User: The target is small ribosomal subunit protein uS8 from the Microgenomates group: MITDPIADMLSQIKNAFLVKRATLTIPHSKLKEKIIEVLIEEGYLQNLKLKEEGKKKFLEIYLKYLEDGTPAVTDIKRVSKSSLRRYTSKKMFEIDSSLGISILTTSKGVLSDSKAKKLGVGGEIICRVY
The starting antibody Fv is: VH: EVQLQQSGPELVKPGASVKISCKASGYTFTNFFMHWVKQSHGKSLEWVGYTYSYFGDTGYNQKFKSKATLTLDNSSRTAYMELRSLTSEDSAVYYCVRPYQERRSKIFYYWGQGTTLTVSS VL: DIKMTQSPSSMYASLGERVTITCKASQGLVFPPSWFQQKPGKSPKTLIYRGSKLQDGVPSRFSGSGSGQDYSLTISSLEYEDMGIYYCLQTYGFVWTFGAGTKLELK

In silico complex, binder last:
């Protein structure tokens, strides 16, 4: 039983990096797809393919490794506490981005913290990526 | 500094095969993507395919799947493209291209200098 | 696979003129395209990545814009050194698709 599909996806990504996999295939959702797109845009993942088999849809996620072979992702942390999730547009400037990024749901879609700041929106943090 | 050095120009007869090399230097890592691009008539760019050193993965543009074979020698950091059953339509400049993206930012494209292939009788 | 329709195929322009080159994708792009410039006898050089980001060392007169299926490269004031061939590139799913190119010549 999966009670947090996003946490499950993030754990599968972390585990796939630990064993040095090239790809990870998971069931599709729009939210998962948008999170993966941010990770690719920010240079943490390599690419993705959308696959359909009959009525079922999948995300084939291509993992990214730096030139020395180390994973592009050091860690991913699901933000589960509601009091730590919400950021107004003003409070977005309090997010420390020196070591990595935060990914948020916003009125303008799923965005990185830097892009949310640029668009002048706040939102709810989904995860932090290092 | 990353550099891609391709093998020199080739003049060959129809029906022959040719193997073009692309040697990467300026870094010590074996983990890279290498793409190949055909430029026809000094303008038209067509993607041929890629190799990925870390996993040995290779992908082809379907148009070139029967024409080209892409290989990689990790120990020498050299990518190869073999073109077979050459015709005048294969006369072109061929580039190797290494894409690279740093975390959280820019996408770089490193291009070889190009290899001119002339197929004539 | 995604097709990239680039226009015009060639053009003449005067020094100081504003030049715009377009690429239309056959479907909405998840990854906005890169733009390249190729001068005679040289390899292509990146001008713009991710649709609108200026590459290091590229003059600020170059800009990229667009979203979805429709993208453009603009030169705000043409200079002599801007002559050459311009290309857009999309890279989704490891499949690369170039626009057909735009040859820019001085009038």
């Amino acid at each position: 039983m999966i009670t947090d599909p996003i946490a499950d996806m993030l754990s599968q990504i972390k585990n796939a990096f630990l064993v040095k996999r090239a790809t990870l295939t998971i069931p599709h959702s729009k939210l998962k797809e948008k999170i993966i797109e941010v990770l690719i845009e920010e240079g943490y993942l390599q690419n993705l393919k959308l696959k359909e088999e009959g009525k079922k849809k999948f995300l084939e996620i291509y993992l990214k490794y730096l030139e020395d072979g180390t994973p592009a992702v050091t860690d991913i942390k699901r933000v589960s506490k509601s009091s730590l999730r919400r950021y107004t547009s003003k409070k977005m400037f309090e997010i420390d981005s020196s070591l990595g990024i935060s990914i948020l749901t916003t009125s303008k879609g799923v965005l990185s913290d830097s892009k949310a700041k640029k668009l002048g929106v706040g939102g709810e943090i989904i995860c932090r990526v290092y | 500094e990353v550099q891609l050095q391709q093998s020199g120009p080739e003049l060959v007869k129809p029906g022959a095969s040719v193997k073009i090399s692309c040697k990467a230097s300026g870094y010590t890592f074996t983990n890279f993507f290498m793409h190949w691009v055909k430029q026809s008539h000094g303008k038209s760019l067509e993607w041929v395919g890629y190799t990925y050193s870390y996993f040995g993965d290779t992908g082809y543009n379907q148009k070139f799947k029967s024409k080209a074979t892409l290989t990689l020698d990790n120990s020498s950091r050299t990518a190869y493209m073999e073109l077979r059953s050459l015709t005048s339509e294969d006369s072109a400049v061929y580039y190797c291209v290494r894409p690279y993206q740093e975390r959280r930012s820019k996408i770089f494209y490193y291009w070889g200098q190009g290899t001119t292939l002339t197929v004539s009788s | 696979d995604i097709k990239m329709t680039q226009s015009p195929s060639s053009m003449y322009a005067s020094l100081g003129e504003r030049v715009t080159i377009t690429c239309k994708a056959s479907q909405g792009l998840v990854f906005p395209p890169s733009w390249f410039q190729q001068k005679p006898g040289k390899s292509p050089k990146t001008l713009i990545y991710r649709g609108s980001k200026l590459q290091d060392g590229v003059p600020s007169r170059f800009s990229g814009s667009g979203s979805g299926q429709d993208y453009s490269l603009t030169i705000s004031s043409l200079e002599y050194e801007d002559m050459g061939i311009y290309y857009c590139l999309q890279t989704y799913g490891f499949v690369w698709t170039f626009g057909a190119g735009t040859k820019l010549e001085l009038k």
Where do they meet?

Expert: Mainly along target residues Glu37 to Leu48 and Tyr62 to Ala72. The structures are computer models, and all binding effects are predicted from them, not measured. Antibody residues carry H: (heavy) or L: (light), target residues have no prefix, and each chain is numbered sequentially.

User: Is H:Phe29Leu + L:Tyr92Phe enhancing, neutral or detrimental?

Expert: H:Phe29 rests on Glu67 and L:Tyr92 on Leu48. The pair is predicted to be detrimental. No reliable pose emerges to show why.

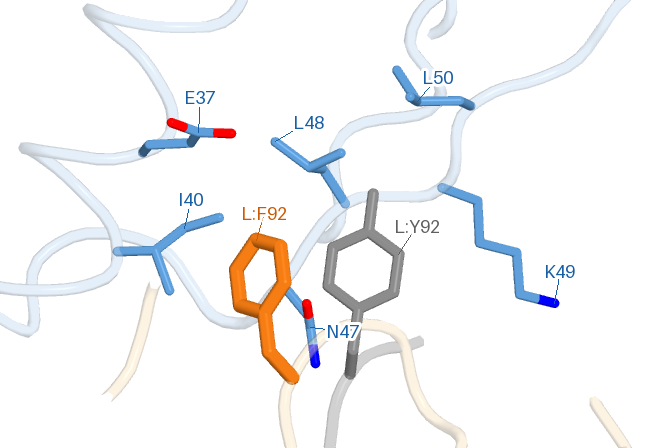
L:Tyr92Phe near Glu37 and Leu48, with the old side chain gray, the new one orange and target residues blue. Throughout, dashed lines are the polar contacts of just the one model drawn; some don't hold up in repeat predictions, and the text doesn't count them.

User: What's the verdict on L:Tyr92Phe alone, at that Leu48 contact?

Expert: Unfavorable: weaker predicted binding. The pose is uncertain, but only the hydroxyl is removed, so that group probably matters.

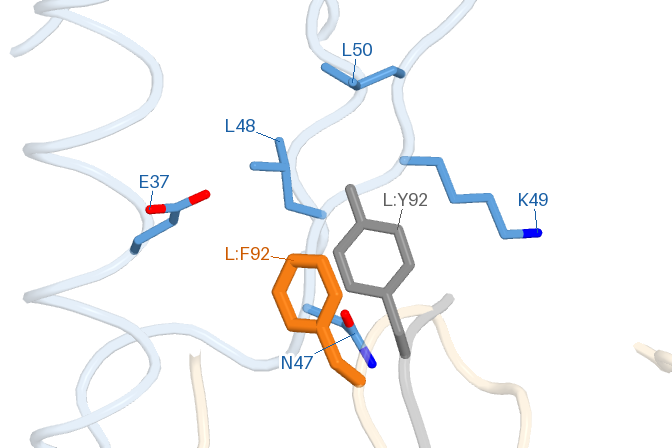
L:Tyr92Phe beside Leu48 and Leu50.

User: Is binding better after H:Arg103Pro?

Expert: The arginine lies against Tyr44 and Ala72, hydrogen-bonding to the latter's backbone. Predicted binding is far better, making this the best design so far. Proline loses that bond but touches both residues plus Gly43. H:Gln101 also reaches Gly43, and H:Tyr54 bonds to the Gly69 backbone. The compact ring probably fits closely and stiffens the loop.

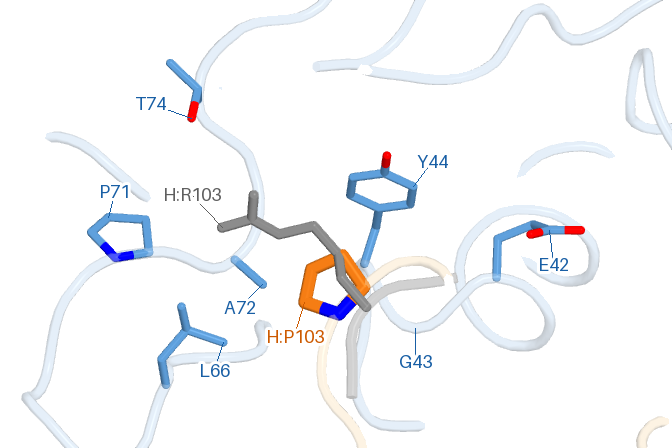
H:Arg103Pro among Gly43, Tyr44 and Ala72.

User: How would adding H:Tyr100Phe change the interaction?

Expert: The tyrosine leans on Glu67, and the prediction is little change. Phenylalanine keeps that contact, suggesting the hydroxyl is dispensable here, although the H:Phe29 contact with Glu67 and the H:Tyr54 bond disappear. Tyrosine stays.

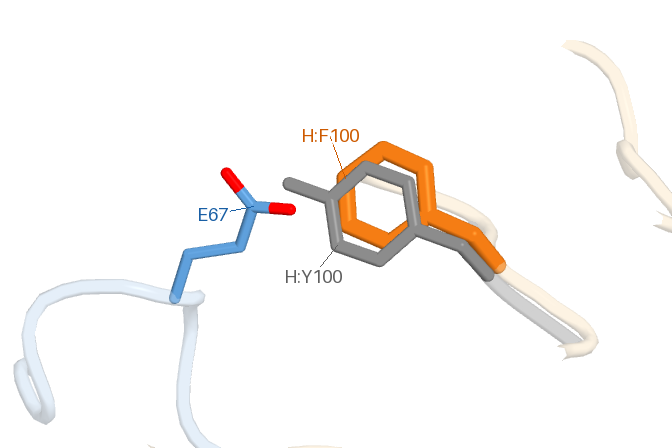
H:Tyr100Phe beside Glu67.

User: Would one expect H:Thr30Lys to bind less well?

Expert: The threonine only grazes Glu67, and comparable binding is expected. Lysine also just brushes it, apparently too peripheral to form a salt bridge, and is not kept.

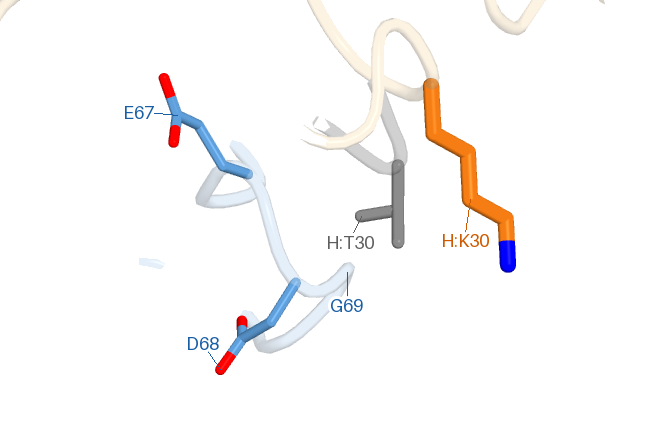
H:Thr30Lys near Glu67 and Asp68.

User: Classify the effect of L:Lys53Asn + L:Gln55Glu.

Expert: L:Lys53 skims Glu41, while L:Gln55 has no lasting contact. The predicted effect is neutral. Neither replacement engages the target, which probably explains it, and neither is retained.

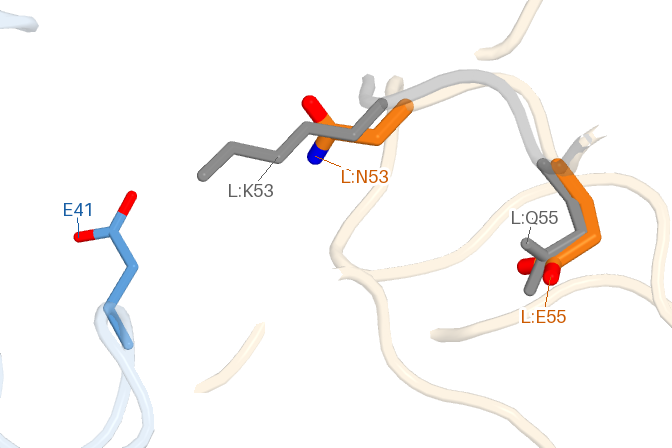
L:Lys53Asn + L:Gln55Glu with Glu41.

User: What's the verdict on H:Pro103Leu, where proline meets Gly43, Tyr44 and Ala72?

Expert: Much weaker predicted binding. Leucine loses Ala72, H:Gln101 leaves Gly43, and H:Tyr54 and L:Arg50 lose bonds to the target backbone. Since arginine and leucine both trail proline, shape or rigidity seems more important than hydrophobicity.

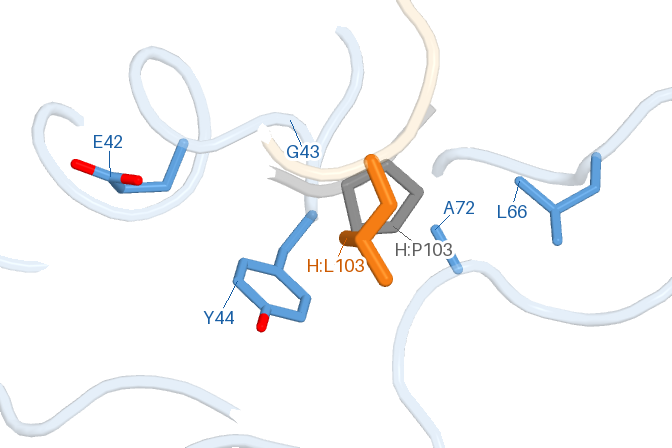
H:Pro103Leu near Gly43, Tyr44 and Ala72.

User: Is binding better after H:Tyr100Trp + L:Arg50Asn?

Expert: H:Tyr100 touches Glu67; L:Arg50 touches Glu41 and bonds to the Ile40 backbone. Predicted binding is about unchanged, so neither mutation is kept. Tryptophan adds Leu66 and asparagine bonds to the Glu41 backbone, so each may fill its predecessor's role.

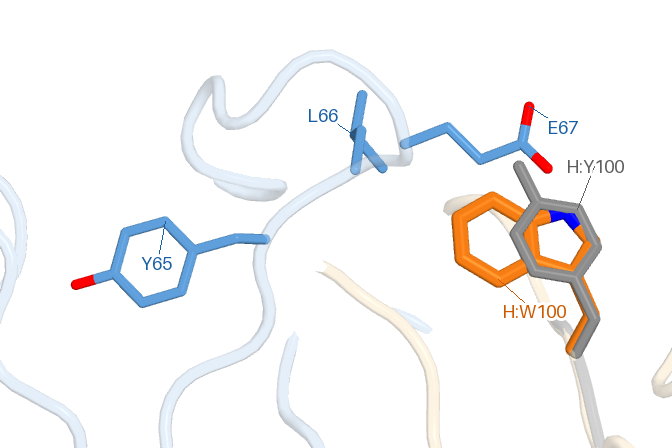
H:Tyr100Trp beside Leu66 and Glu67.

User: How would H:Arg98Phe + H:Tyr100Gly change the interaction?

Expert: Both original residues hold Glu67, the arginine through a salt bridge. The pair is predicted to weaken binding greatly, with no dependable pose. Removing both the countercharge and the neighboring ring is a plausible cause.

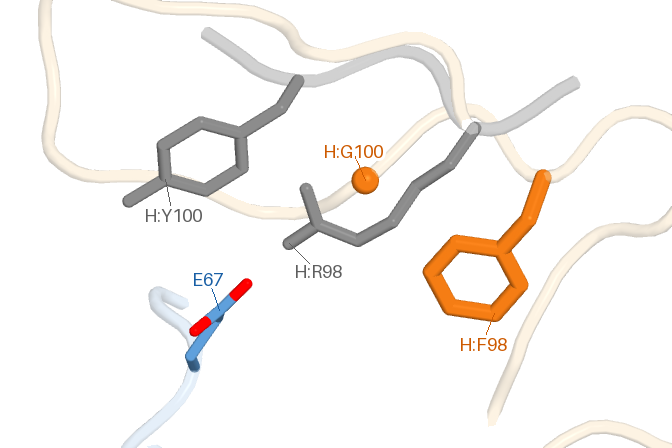
H:Arg98Phe + H:Tyr100Gly around Glu67.

User: Would one expect H:Gln101Trp to bind less well?

Expert: The glutamine sits against Gly43, its backbone bonded to Lys64. Yes, far weaker binding is expected. Tryptophan lies on Gln46 and Lys64 instead. Despite new bonds to Lys49 elsewhere, H:Asn31 and H:Tyr54 lose contacts along Tyr65 to Glu67, suggesting the bulky ring displaces neighboring loops.

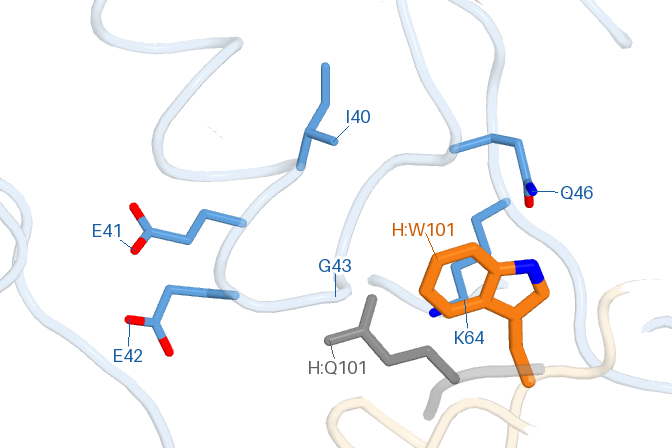
H:Gln101Trp near Gly43, Gln46 and Lys64.

User: How would you classify L:Tyr92Ser + L:Phe94Tyr?

Expert: L:Tyr92 touches Leu48 and bonds to the Leu50 backbone; L:Phe94 covers Gln46, Asn47 and Tyr62. The prediction is detrimental. L:Tyr94 keeps those partners, but serine merely grazes Asn47, and H:Tyr54 leaves Gly69. Losing the L:Tyr92 side chain may be responsible, though this mutant doesn't isolate it.

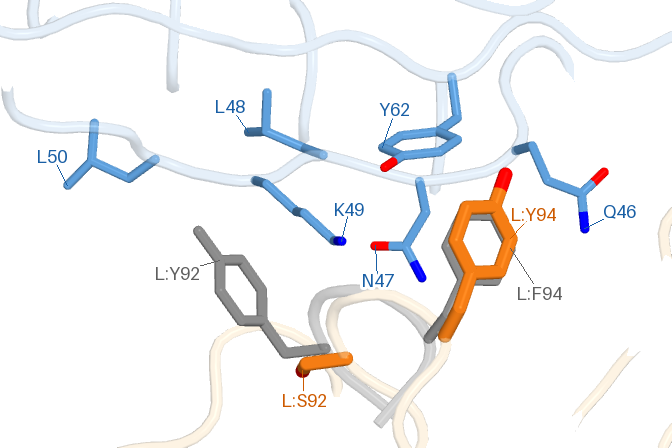
L:Tyr92Ser + L:Phe94Tyr near Asn47, Leu48 and Tyr62.

User: What's the verdict on H:Arg98Asn + L:Phe94His, changing the Glu67 salt bridge partner and that same phenylalanine?

Expert: Unfavorable: weaker computed binding. Asparagine makes no stable contact, while histidine keeps Tyr62 and bonds to Asn47 but loses Gln46. The missing charge pair is a likely contributor.

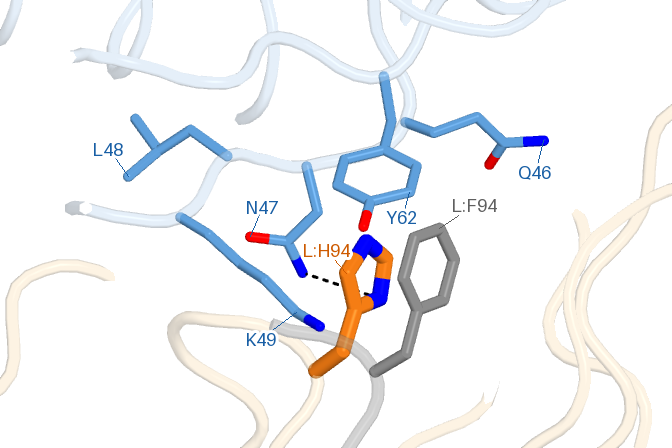
L:Phe94His beside Gln46, Asn47 and Tyr62.

User: Is binding better after H:Phe55Ser + L:Phe94Gly?

Expert: H:Phe55 rests on Arg21, Ala22 and Tyr65, and L:Phe94 still covers Gln46, Asn47 and Tyr62. Yes, predicted binding improves, and this becomes the best design so far. Serine sits free, the glycine backbone bonds to Asn47, and the pose shifts, bringing H:Tyr27 and H:Thr28 onto Glu67 in place of H:Phe29 and H:Asn31. Removing both rings may let the antibody settle differently.

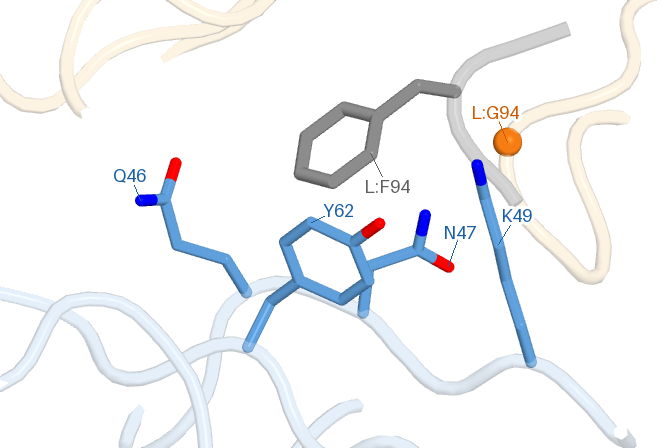
L:Phe94Gly near Asn47 and Tyr62.

User: How would adding H:Tyr54Gly + H:Asp57Glu change things?

Expert: H:Tyr54 now lies along Lys20 to Ala22, while H:Asp57 forms a salt bridge with Lys49 and a hydrogen bond with Tyr62. The pair is predicted to strengthen binding and is carried forward. Glycine scarcely reaches Ala22; glutamate keeps both bonds and presses against Tyr62, despite nearby Glu60. H:Thr28 and H:Phe32 gain contacts around Glu67. Longer reach and reduced bulk may both help.

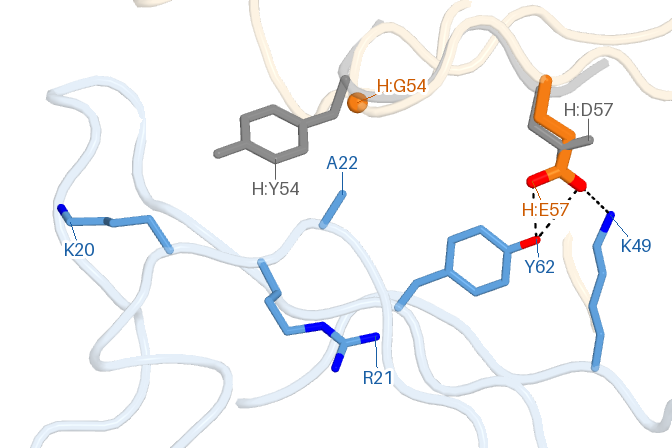
H:Tyr54Gly + H:Asp57Glu with Ala22, Lys49 and Tyr62.

User: Would one expect H:Gly54Asn + L:Gly93His to bind less well than that?

Expert: These glycines lightly touch Ala22 and the Asn47 to Lys49 strand, respectively. Yes, weaker binding is expected. Asparagine meets Ala22 and histidine meets Leu48 and Leu50, but the recent H:Thr28 and H:Phe32 gains vanish. Added bulk may push the antibody out of position.

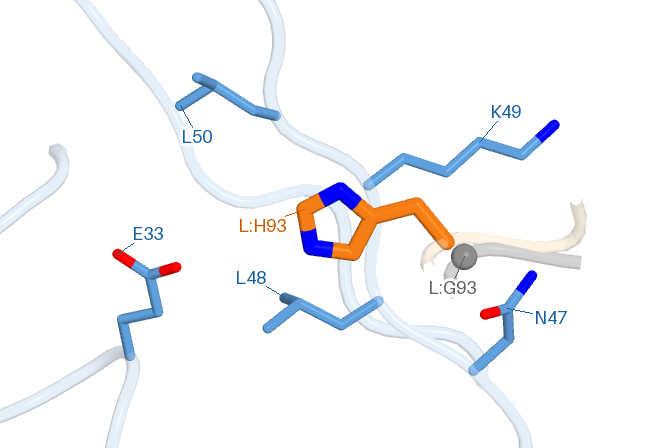
L:Gly93His beside Leu48 and Leu50.

User: Classify H:Tyr50Asn + L:Val30Pro.

Expert: H:Tyr50 hydrogen-bonds to Lys49, and L:Val30 rests on Glu37. The pair is predicted to be detrimental. Asparagine loses contact, proline only skims Glu37 and Glu41, and the same H:Thr28 and H:Phe32 contacts go. These losses apparently outweigh gains such as a salt bridge between L:Arg50 and Glu41.

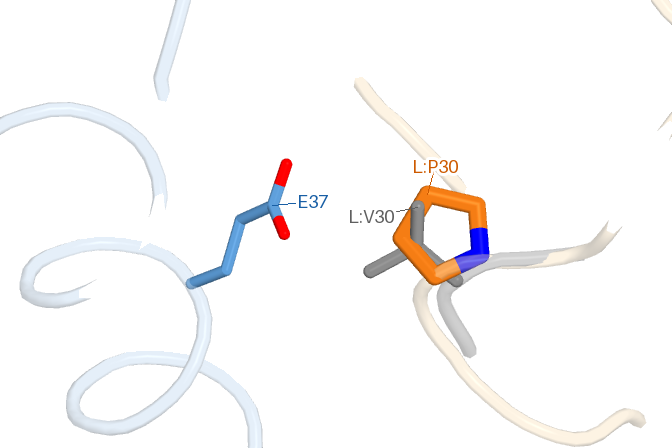
L:Val30Pro beside Glu37.

User: What's the verdict on H:Tyr52Lys + H:Tyr110Asn?

Expert: H:Tyr52 lies against Ala22 and Tyr62, bonding to the Ala22 backbone; H:Tyr110 hardly reaches Glu67. Predicted binding is far weaker. Without a trustworthy pose, lost aromatic packing is only a possible explanation.

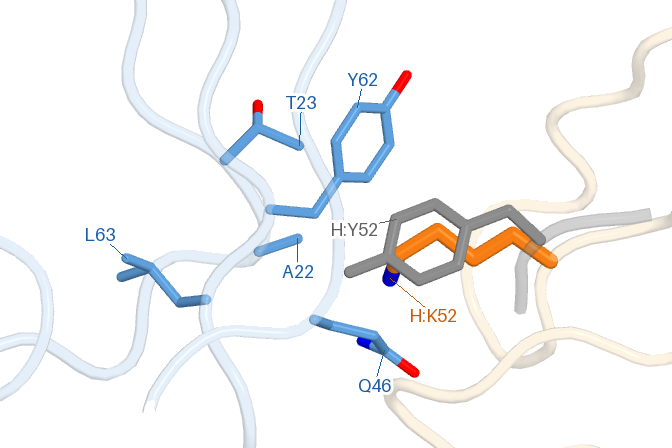
H:Tyr52Lys laid onto the earlier design's pose, near Ala22 and Tyr62.

User: Which design is best overall?

Expert: The one carrying H:Tyr54Gly + H:Phe55Ser + H:Asp57Glu + H:Arg103Pro + L:Phe94Gly. Its interface is confidently modelled, and its predicted binding is far better than the starting design's.

Its sequence is: VH: EVQLQQSGPELVKPGASVKISCKASGYTFTNFFMHWVKQSHGKSLEWVGYTYSGSGETGYNQKFKSKATLTLDNSSRTAYMELRSLTSEDSAVYYCVRPYQEPRSKIFYYWGQGTTLTVSS VL: DIKMTQSPSSMYASLGERVTITCKASQGLVFPPSWFQQKPGKSPKTLIYRGSKLQDGVPSRFSGSGSGQDYSLTISSLEYEDMGIYYCLQTYGGVWTFGAGTKLELK

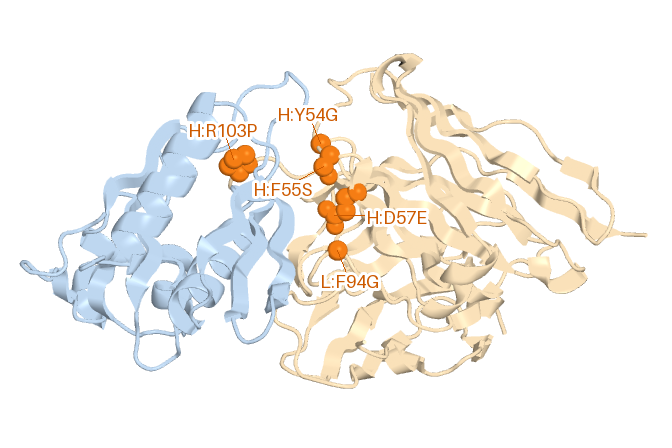
The final complex, with the target pale blue, the antibody pale orange and changed side chains as orange spheres.

User: What does this target want from a binder?

Expert: The predictions most clearly favor compact, rigid H:Pro103 against Gly43, Tyr44 and Ala72, with slender H:Gln101 nearby. They favor positive H:Arg98 and an aromatic ring at H:100 around Glu67, and the hydroxyl-bearing L:Tyr92, which finally touches Leu48 and bonds to Glu37.

Paired mutations give less certain support to H:Tyr50 and acidic H:Glu57 at Lys49, aromatic H:Tyr52 at Ala22 and Tyr62, L:Val30 at Glu37, and small residues at H:54, H:55, L:93 and L:94. The predictions argue against leucine or arginine at H:103, tryptophan at H:101, and stripping Glu67 of its partners, while the charge changes at the rim offer no evident gain.